The target is vertebrate mitochondrial glutaredoxin-2: MGNALWTRPPDTAEGEYVRDTVASNCVVIFSKTACPYCTMAKRAFDEIGARYLAVELDRRADGRALQQALALATGARTVPQVFVNGRCIGGGTETQRLSQQGRLAALVAKCRLPDAGTANAEAAGAER

The starting binder is a nanobody, numbered sequentially along its chain: QVQLQESGGGLVQAGGSLRLSCAASGSFFSFDPMGWYRQAPGKEREFVAGIGPLGGTNYADSVKGRFTISRDNDTVYLQMNSLKPEDTAVYYCAAWEKVFSIREEDAAYWGQGTQVTVSS

Predicted structure:
Amino acid sequence: MGNALWTRPPDTAEGEYVRDTVASNCVVIFSKTACPYCTMAKRAFDEIGARYLAVELDRRADGRALQQALALATGARTVPQVFVNGRCIGGGTETQRLSQQGRLAALVAKCRLPDAGTANAEAAGAER
Amino acid sequence: QVQLQESGGGLVQAGGSLRLSCAASGSFFSFDPMGWYRQAPGKEREFVAGIGPLGGTNYADSVKGRFTISRDNDTVYLQMNSLKPEDTAVYYCAAWEKVFSIREEDAAYWGQGTQVTVSS
Repeated sequence: MGNALWTRPPDTAEGEYVRDTVASNCVVIFSKTACPYCTMAKRAFDEIGARYLAVELDRRADGRALQQALALATGARTVPQVFVNGRCIGGGTETQRLSQQGRLAALVAKCRLPDAGTANAEAAGAER
Repeated sequence: QVQLQESGGGLVQAGGSLRLSCAASGSFFSFDPMGWYRQAPGKEREFVAGIGPLGGTNYADSVKGRFTISRDNDTVYLQMNSLKPEDTAVYYCAAWEKVFSIREEDAAYWGQGTQVTVSS
């Protein structure tokens, strides 16, 4: 059988970037700078005091290729695509709902940071 | 813990349709991927269809255009149209805890399977 197109990022530099970035950071938001739903997602993390890595696709030369790699990995070309602890939690609306339910903070608190994740150590917390 | 429960299998004549359902219960995270594998007698289990965290779908080439996967919260459905005898198999529901995999070896949870038999 042929490869499932969205089961993983493609074996390209852009695919590797997506996989590595999601695996190395507690919170990753694939975003565009003028997108209202992207702002909504960012605000949700700001409100719980969680740091995030925003990958601004419209500010990168490889942005179209990254957006394509995301589509192959998740099945969607839309932004934002929000990842916490290596798991996709949806877009801006879904992130806001989780925050309103108090569940976003709980997801962030369960993050297992890489040993080099010093910039967000207190916000990411230990697994407790 | 997450438990997956399939239903909707049965006997149908070639050209017919069946709809499989799989309900996830327990502490399931509703954005995790879900999907279907199948195993015919004497063959290895093979991927059929999957639905991702943002609603994107993927299908094995052998079922494209005939099968449709969909999701309603923690329940995934497989609509199987234009069934052929070679679709005869035990169909297994699976769920993943990793957004970037629907590979068989990466599945976190499996259902017990439901038999689909397509007679000629």

Nothing here has been tested at the bench: all structures and effects on binding are computed predictions.

## Variant 1: F31I+D32Y

Both mutations fall in the binder's CDR1. The starting design has no reliable modelled position on the target, so the old residues have no known partners. Does F31I+D32Y make the binder less effective?

Result: Yes, it is predicted to be less effective. The placement remains uncertain, so contacts cannot explain why. The start stays the running best.

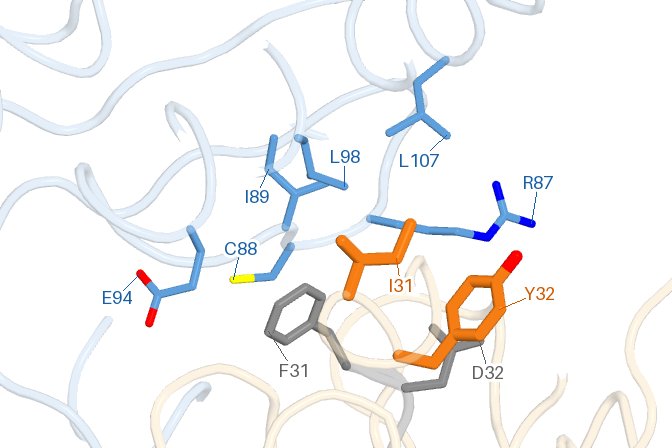
F31I+D32Y near target R87, C88 and I89, with old side chains gray, new ones orange and target residues blue. Here and below, any dashes link polar atoms that lie close in one sampled model; only those that persist from model to model count as bonds in the text.

## Variant 2: I51L+L54V+N58L+F100Q

Three CDR2 mutations accompany an aromatic-to-polar swap in CDR3, all at positions without established contacts. Is binding stronger or weaker?

Result: Weaker, the model predicts. It still cannot place the binder, and no single mutation can be blamed.

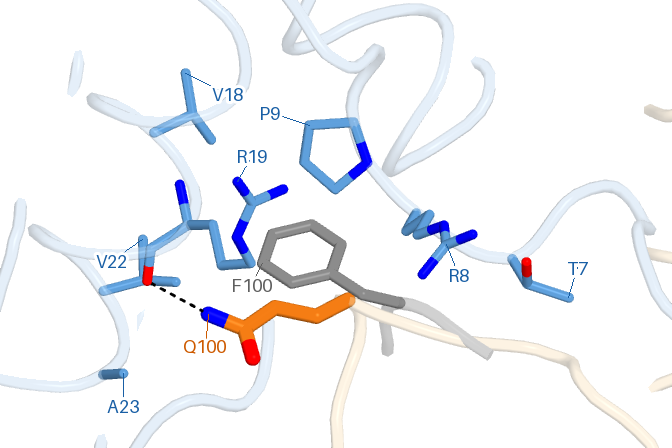
F100Q with target V18, R19 and V22.

## Variant 3: D32Q+F100E

This pair removes a negative charge from CDR1 and adds one to CDR3. Neither old residue has a known partner. Which way does affinity move?

Result: Downward, in the prediction. No dependable interface emerges to suggest a reason.

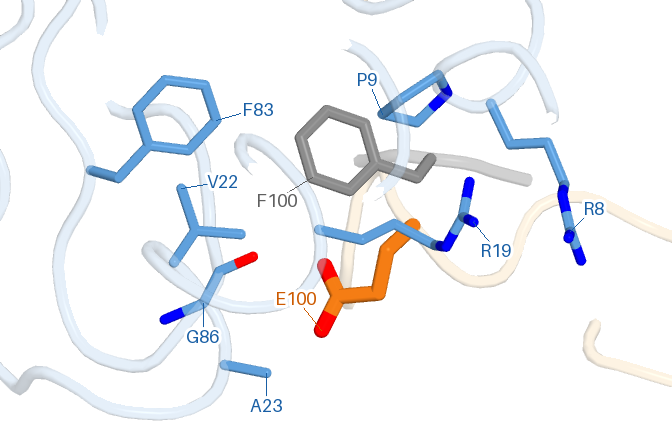
F100E with target R19, V22 and F83.

## Variant 4: F31I+N58K

Isoleucine replaces a ring in CDR1, and CDR2 gains a positive charge, again without contacts to go on. Might F31I+N58K make a weaker binder?

Result: Yes, a weaker one is predicted. How it sits on the target remains unresolved.

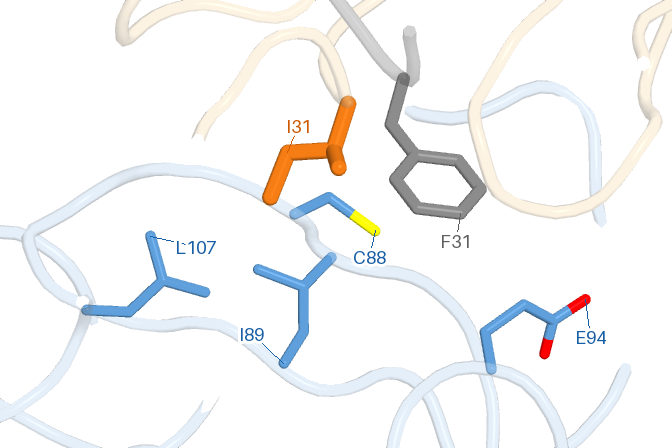
F31I with target C88, I89 and E94.

## Variant 5: P53M+F100E

A rigid CDR2 proline becomes a flexible methionine, and F100 in CDR3 becomes acidic. Their original partners are unknown. Does this reduce the binder's effectiveness?

Result: Yes, predicted binding falls, with no trustworthy structure to interpret. The starting design is still the running best.

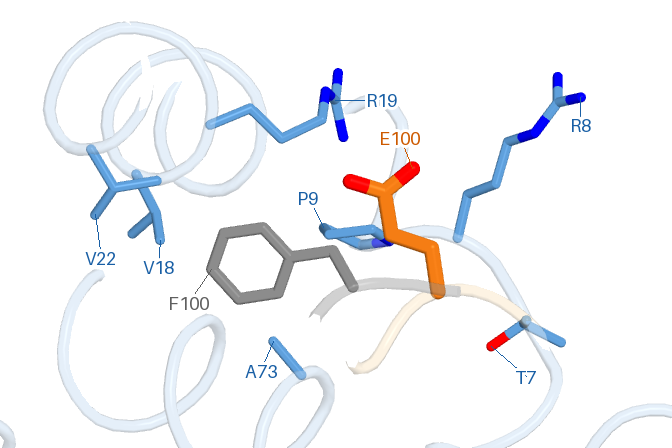
F100E with target P9, V18 and R19.

## Variant 6: L54F+V99I

Two hydrophobic residues grow, one in CDR2 and one in CDR3. Neither has an assignable contact beforehand. Stronger binding or weaker?

Result: Stronger, by prediction, and the binder now settles into a defined position. F54 lies against target T74, A76, Q81, C88 and G90, while I99 meets target F83. The extra nonpolar surface plausibly anchors both loops, though the two contributions cannot be separated. Both mutations enter the running best.

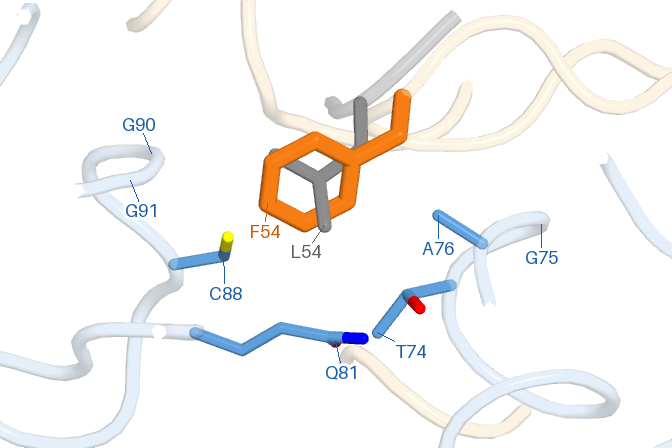
L54F with target T74, A76, Q81 and C88.

## Variant 7: M34W+F54L

Binder M34, in CDR1, only grazes target W6, while F54 covers the patch around target T74 and C88. Where does M34W+F54L take affinity?

Result: Downward, as computed, and the defined placement disappears. Position 34 usually points into a nanobody's core, where tryptophan may be too large, but the smaller residue at 54 could also contribute. The running best is unchanged.

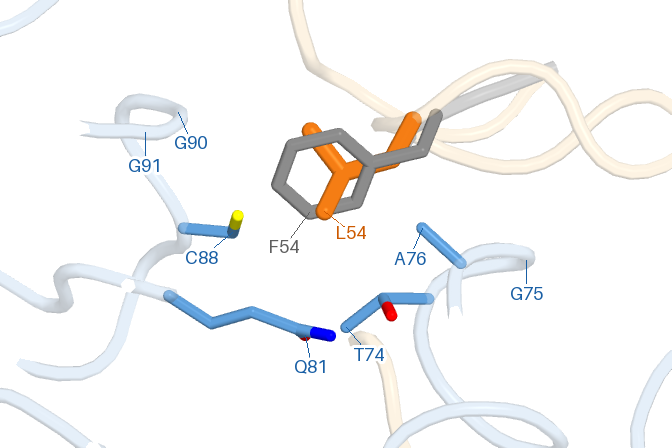
F54L with target T74, Q81 and C88.

## Variant 8: F54P

Here only binder F54 changes, trading the ring that rests on target T74, A76, Q81, C88 and G90 for proline. Could this weaken the binder?

Result: Yes, it is predicted to be far weaker, with no reliable docking. Proline offers less reach, restricts the backbone and lacks an amide hydrogen, so it probably spoils both the packing and the shape of CDR2. F54 stays.

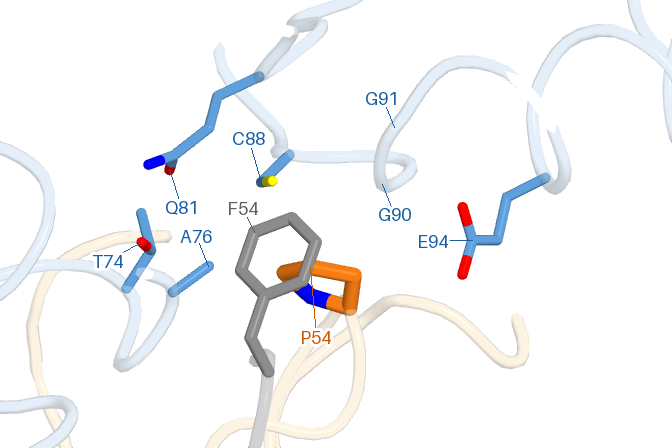
F54P with target T74, A76, Q81 and C88.

## Variant 9: F31I+G52Y+N58R+I102F

Binder F31 contacts target C88, I89, G90 and E94. G52 brushes target W6 and T74, and both N58 and I102 lean on that same tryptophan. Do these mutations make the binder less effective?

Result: Yes, much less effective in the prediction, and the model loses track of the interface. Three residues around target W6 grow at once, so crowding is a reasonable guess. None of the mutations is kept.

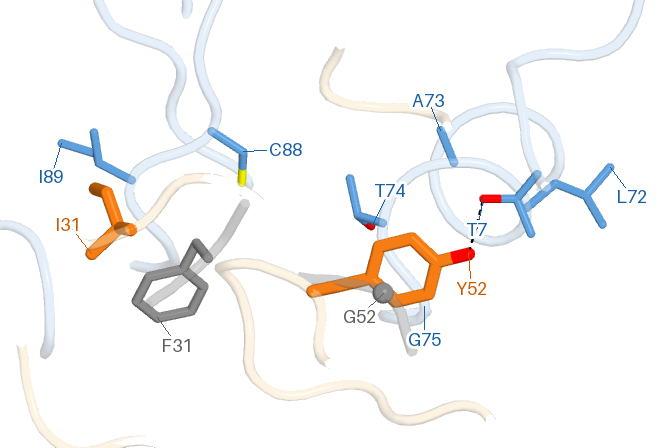
F31I+G52Y with target A73, T74, C88 and I89.

## Variant 10: G50L

Binder G50, at the base of CDR2, has no side chain and makes only glancing contact with target W6. Is G50L binding stronger or weaker?

Result: Predicted binding is stronger. L50 sits against the tryptophan, probably filling space that glycine leaves empty. CDR3 benefits too: binder K98 gains a hydrogen bond to the backbone of target N85 and contact with target G86, whose backbone now hydrogen-bonds to that of binder I99. G50L joins the running best.

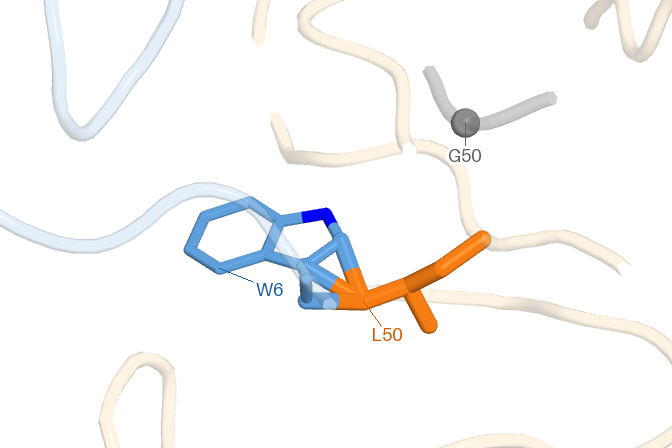
G50L with target W6.

## Variant 11: I51F+G52V+N58W+I102W

All four binder positions border target W6: I51 and G52 lightly, N58 and I102 more closely. N58 also touches target L5 and hydrogen-bonds to its backbone. Which direction does affinity take?

Result: Sharply downward, the model predicts. V52 reaches target A73 and T74, W58 meets W6, R8 and L72, and W102 moves to R8 and P9, while F51 finds no lasting partner. The binder shifts, costing its F29 and F31 contacts with target L98, C88 and G90. The added bulk seems to lever CDR1 out of place, and the variant is dropped.

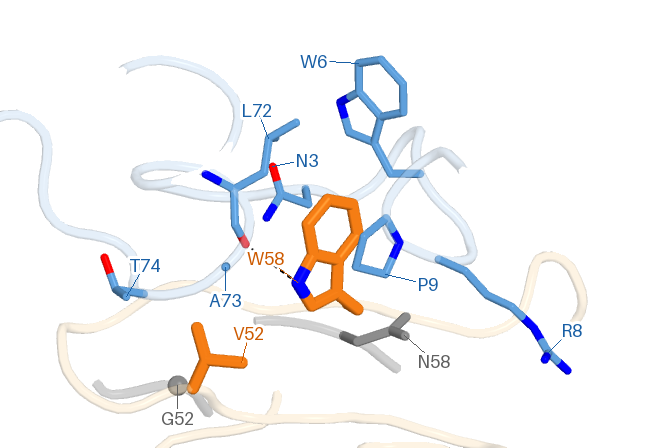
N58W+G52V with target W6, R8, A73 and T74.

## Variant 12: F54L+K98G

Binder F54 occupies its usual patch and now shares a backbone hydrogen bond with target T74. Binder K98, in CDR3, hydrogen-bonds to target N85 and rests on G86. Would F54L+K98G give a weaker binder?

Result: Yes, far weaker by prediction. L54 retains most of the packing but loses the hydrogen bond, and G98 only skims target R87. The binder moves, rearranging its CDR1 contacts. Glycine may leave CDR3 too flexible, although F54L could share the cost. Neither is carried forward.

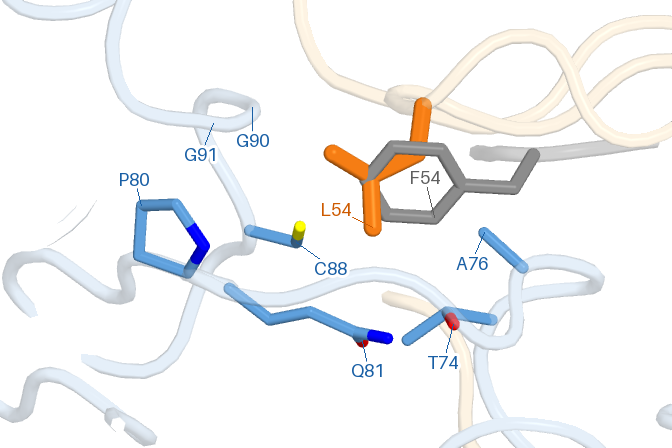
F54L with target T74, A76, Q81 and C88.

## Variant 13: S30Y+F31I+G52A+F54L

Binder S30 has no consistent partner, and F31 lies on target C88, I89, G90 and E94. G52 just reaches target W6, while F54 holds the T74 patch. Does this combination lessen binding?

Result: No, it is predicted to be far more effective. Y30 spreads over target R87, I89 and L107. I31 touches target I89 and forms a backbone hydrogen bond with C88, at the edge of a strand. A52 fits against target W6 and T74, and L54 preserves the T74 hydrogen bond. Binder K98 loses its contacts with G86 and the N85 backbone on the target.

Tyrosine may supply a missing anchor while the smaller residue at 31 lets the backbones meet, but no mutation is isolated. F31I and F54L both appear in earlier losing variants, so context probably matters. All four enter the running best.

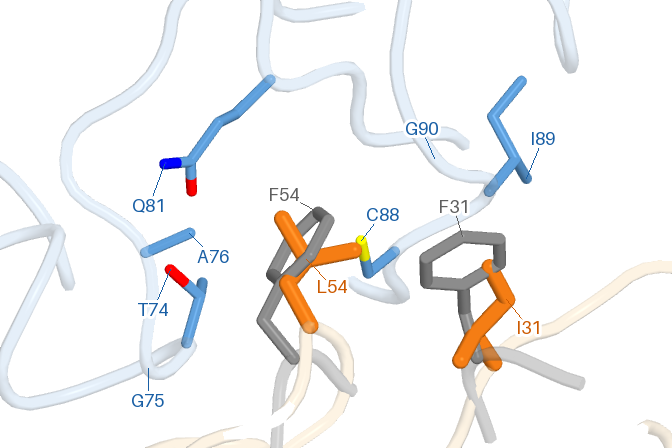
F54L+F31I with target T74, Q81, C88 and I89.

## Variant 14: I31V+D32N

Binder I31 pairs with the backbone of target C88 and touches I89, while D32 forms a salt bridge with target R87. Stronger or weaker with I31V+D32N?

Result: Weaker, as modelled. V31 keeps the same partners, but neutral N32 offers the arginine only a hydrogen bond. Losing the charge pair is the likelier cause, though valine also buries less surface. The running best stands.

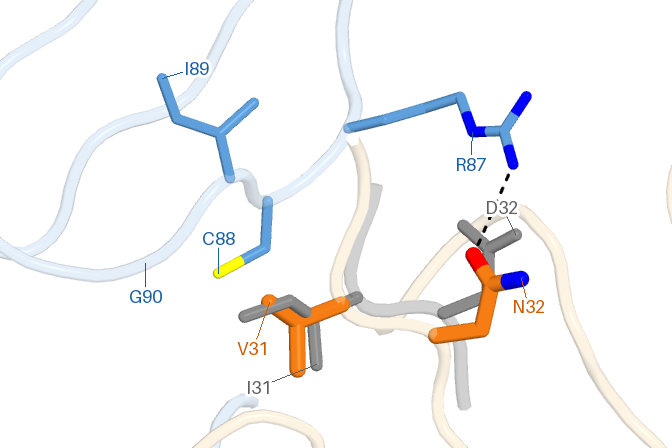
I31V+D32N with target R87, C88 and I89.

## Variant 15: Y30V+I99W

Binder Y30 covers target R87, I89 and L107, and I99 nestles against target A73 and F83. Which way does Y30V+I99W send affinity?

Result: A long way down, in the prediction. W99 adds contacts with target V18 and V22 and a hydrogen bond to the G86 backbone, but V30 no longer holds anything. Binder F29, P33 and F100 lose target R103, W6 and V18, respectively. Valine is probably too short, and tryptophan may displace its neighbor F100. Both are discarded.

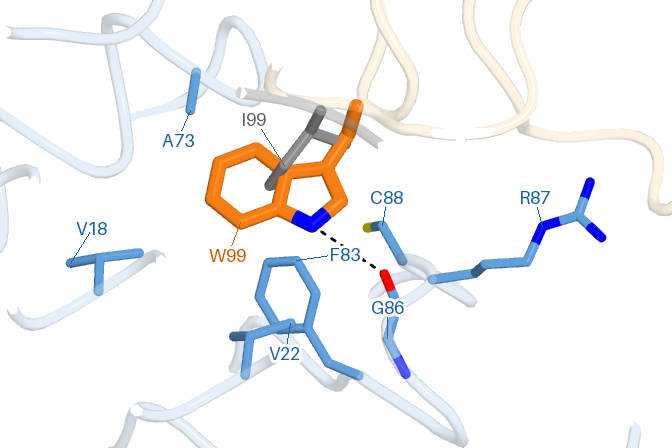
I99W with target V18, V22, A73 and F83.

## Variant 16: F28D+F29H

In CDR1, binder F28 has no regular target contact, while F29 rests on target R103 and L107. Might F28D+F29H leave the binder weaker?

Result: No, stronger binding is predicted. D28 forms a salt bridge with target K110, and H29 lies against target L98 and R103, hydrogen-bonding to the arginine. Polar side chains appear to suit this basic, helical surface, outweighing the lost contact between binder P33 and target W6. Both mutations are kept.

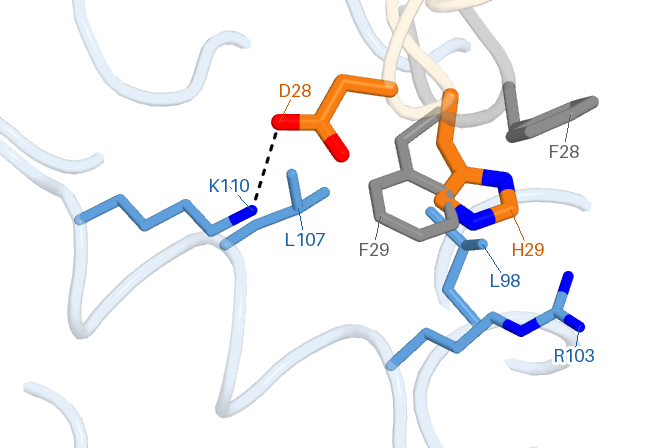
F29H+F28D with target L98, R103, L107 and K110.

## What the predictions favor

Variant 16 is the best design overall, with a confidently modelled interface and far better predicted binding than the start. It carries F28D+F29H+S30Y+F31I+G50L+G52A+V99I, with position 54 back at leucine.

Its sequence is: QVQLQESGGGLVQAGGSLRLSCAASGSDHYIDPMGWYRQAPGKEREFVALIAPLGGTNYADSVKGRFTISRDNDTVYLQMNSLKPEDTAVYYCAAWEKIFSIREEDAAYWGQGTQVTVSS

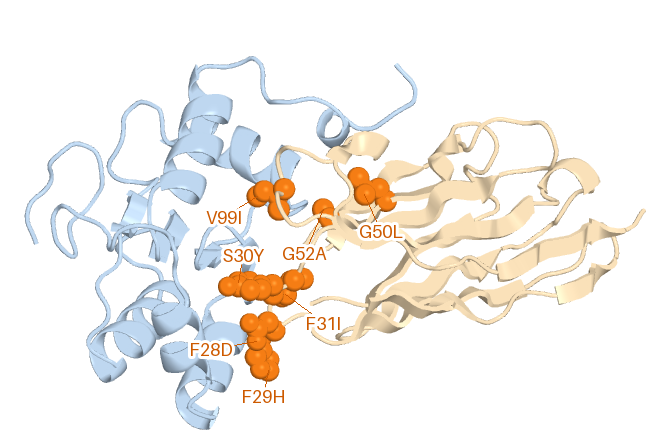
The final complex, with the target pale blue, the binder pale orange and side chains that differ from the start as orange spheres.

In CDR1, the predictions favor acidic residues at binder positions 28 and 32, facing target K110 and R87; binder E97 also pairs with that arginine. A polar ring at 29 suits target R103, tyrosine at 30 spans R87, I89 and L107, and isoleucine at 31 accompanies backbone pairing with C88.

Elsewhere, they favor hydrophobic side chains of the right size. Binder L50, A52 and I102 surround target W6, and leucine or phenylalanine at 54 covers the T74 and C88 patch, depending on context. Binder I99 meets target A73 and F83, while F100 reaches P10, V18 and R19.

The clearest thing to avoid is proline at binder position 54. With less certainty, because these changes come in combinations, the predictions also disfavor heavy bulk at 34, 52, 58, 99 and 102, a short side chain at 30, a neutral residue at 32 and glycine at 98.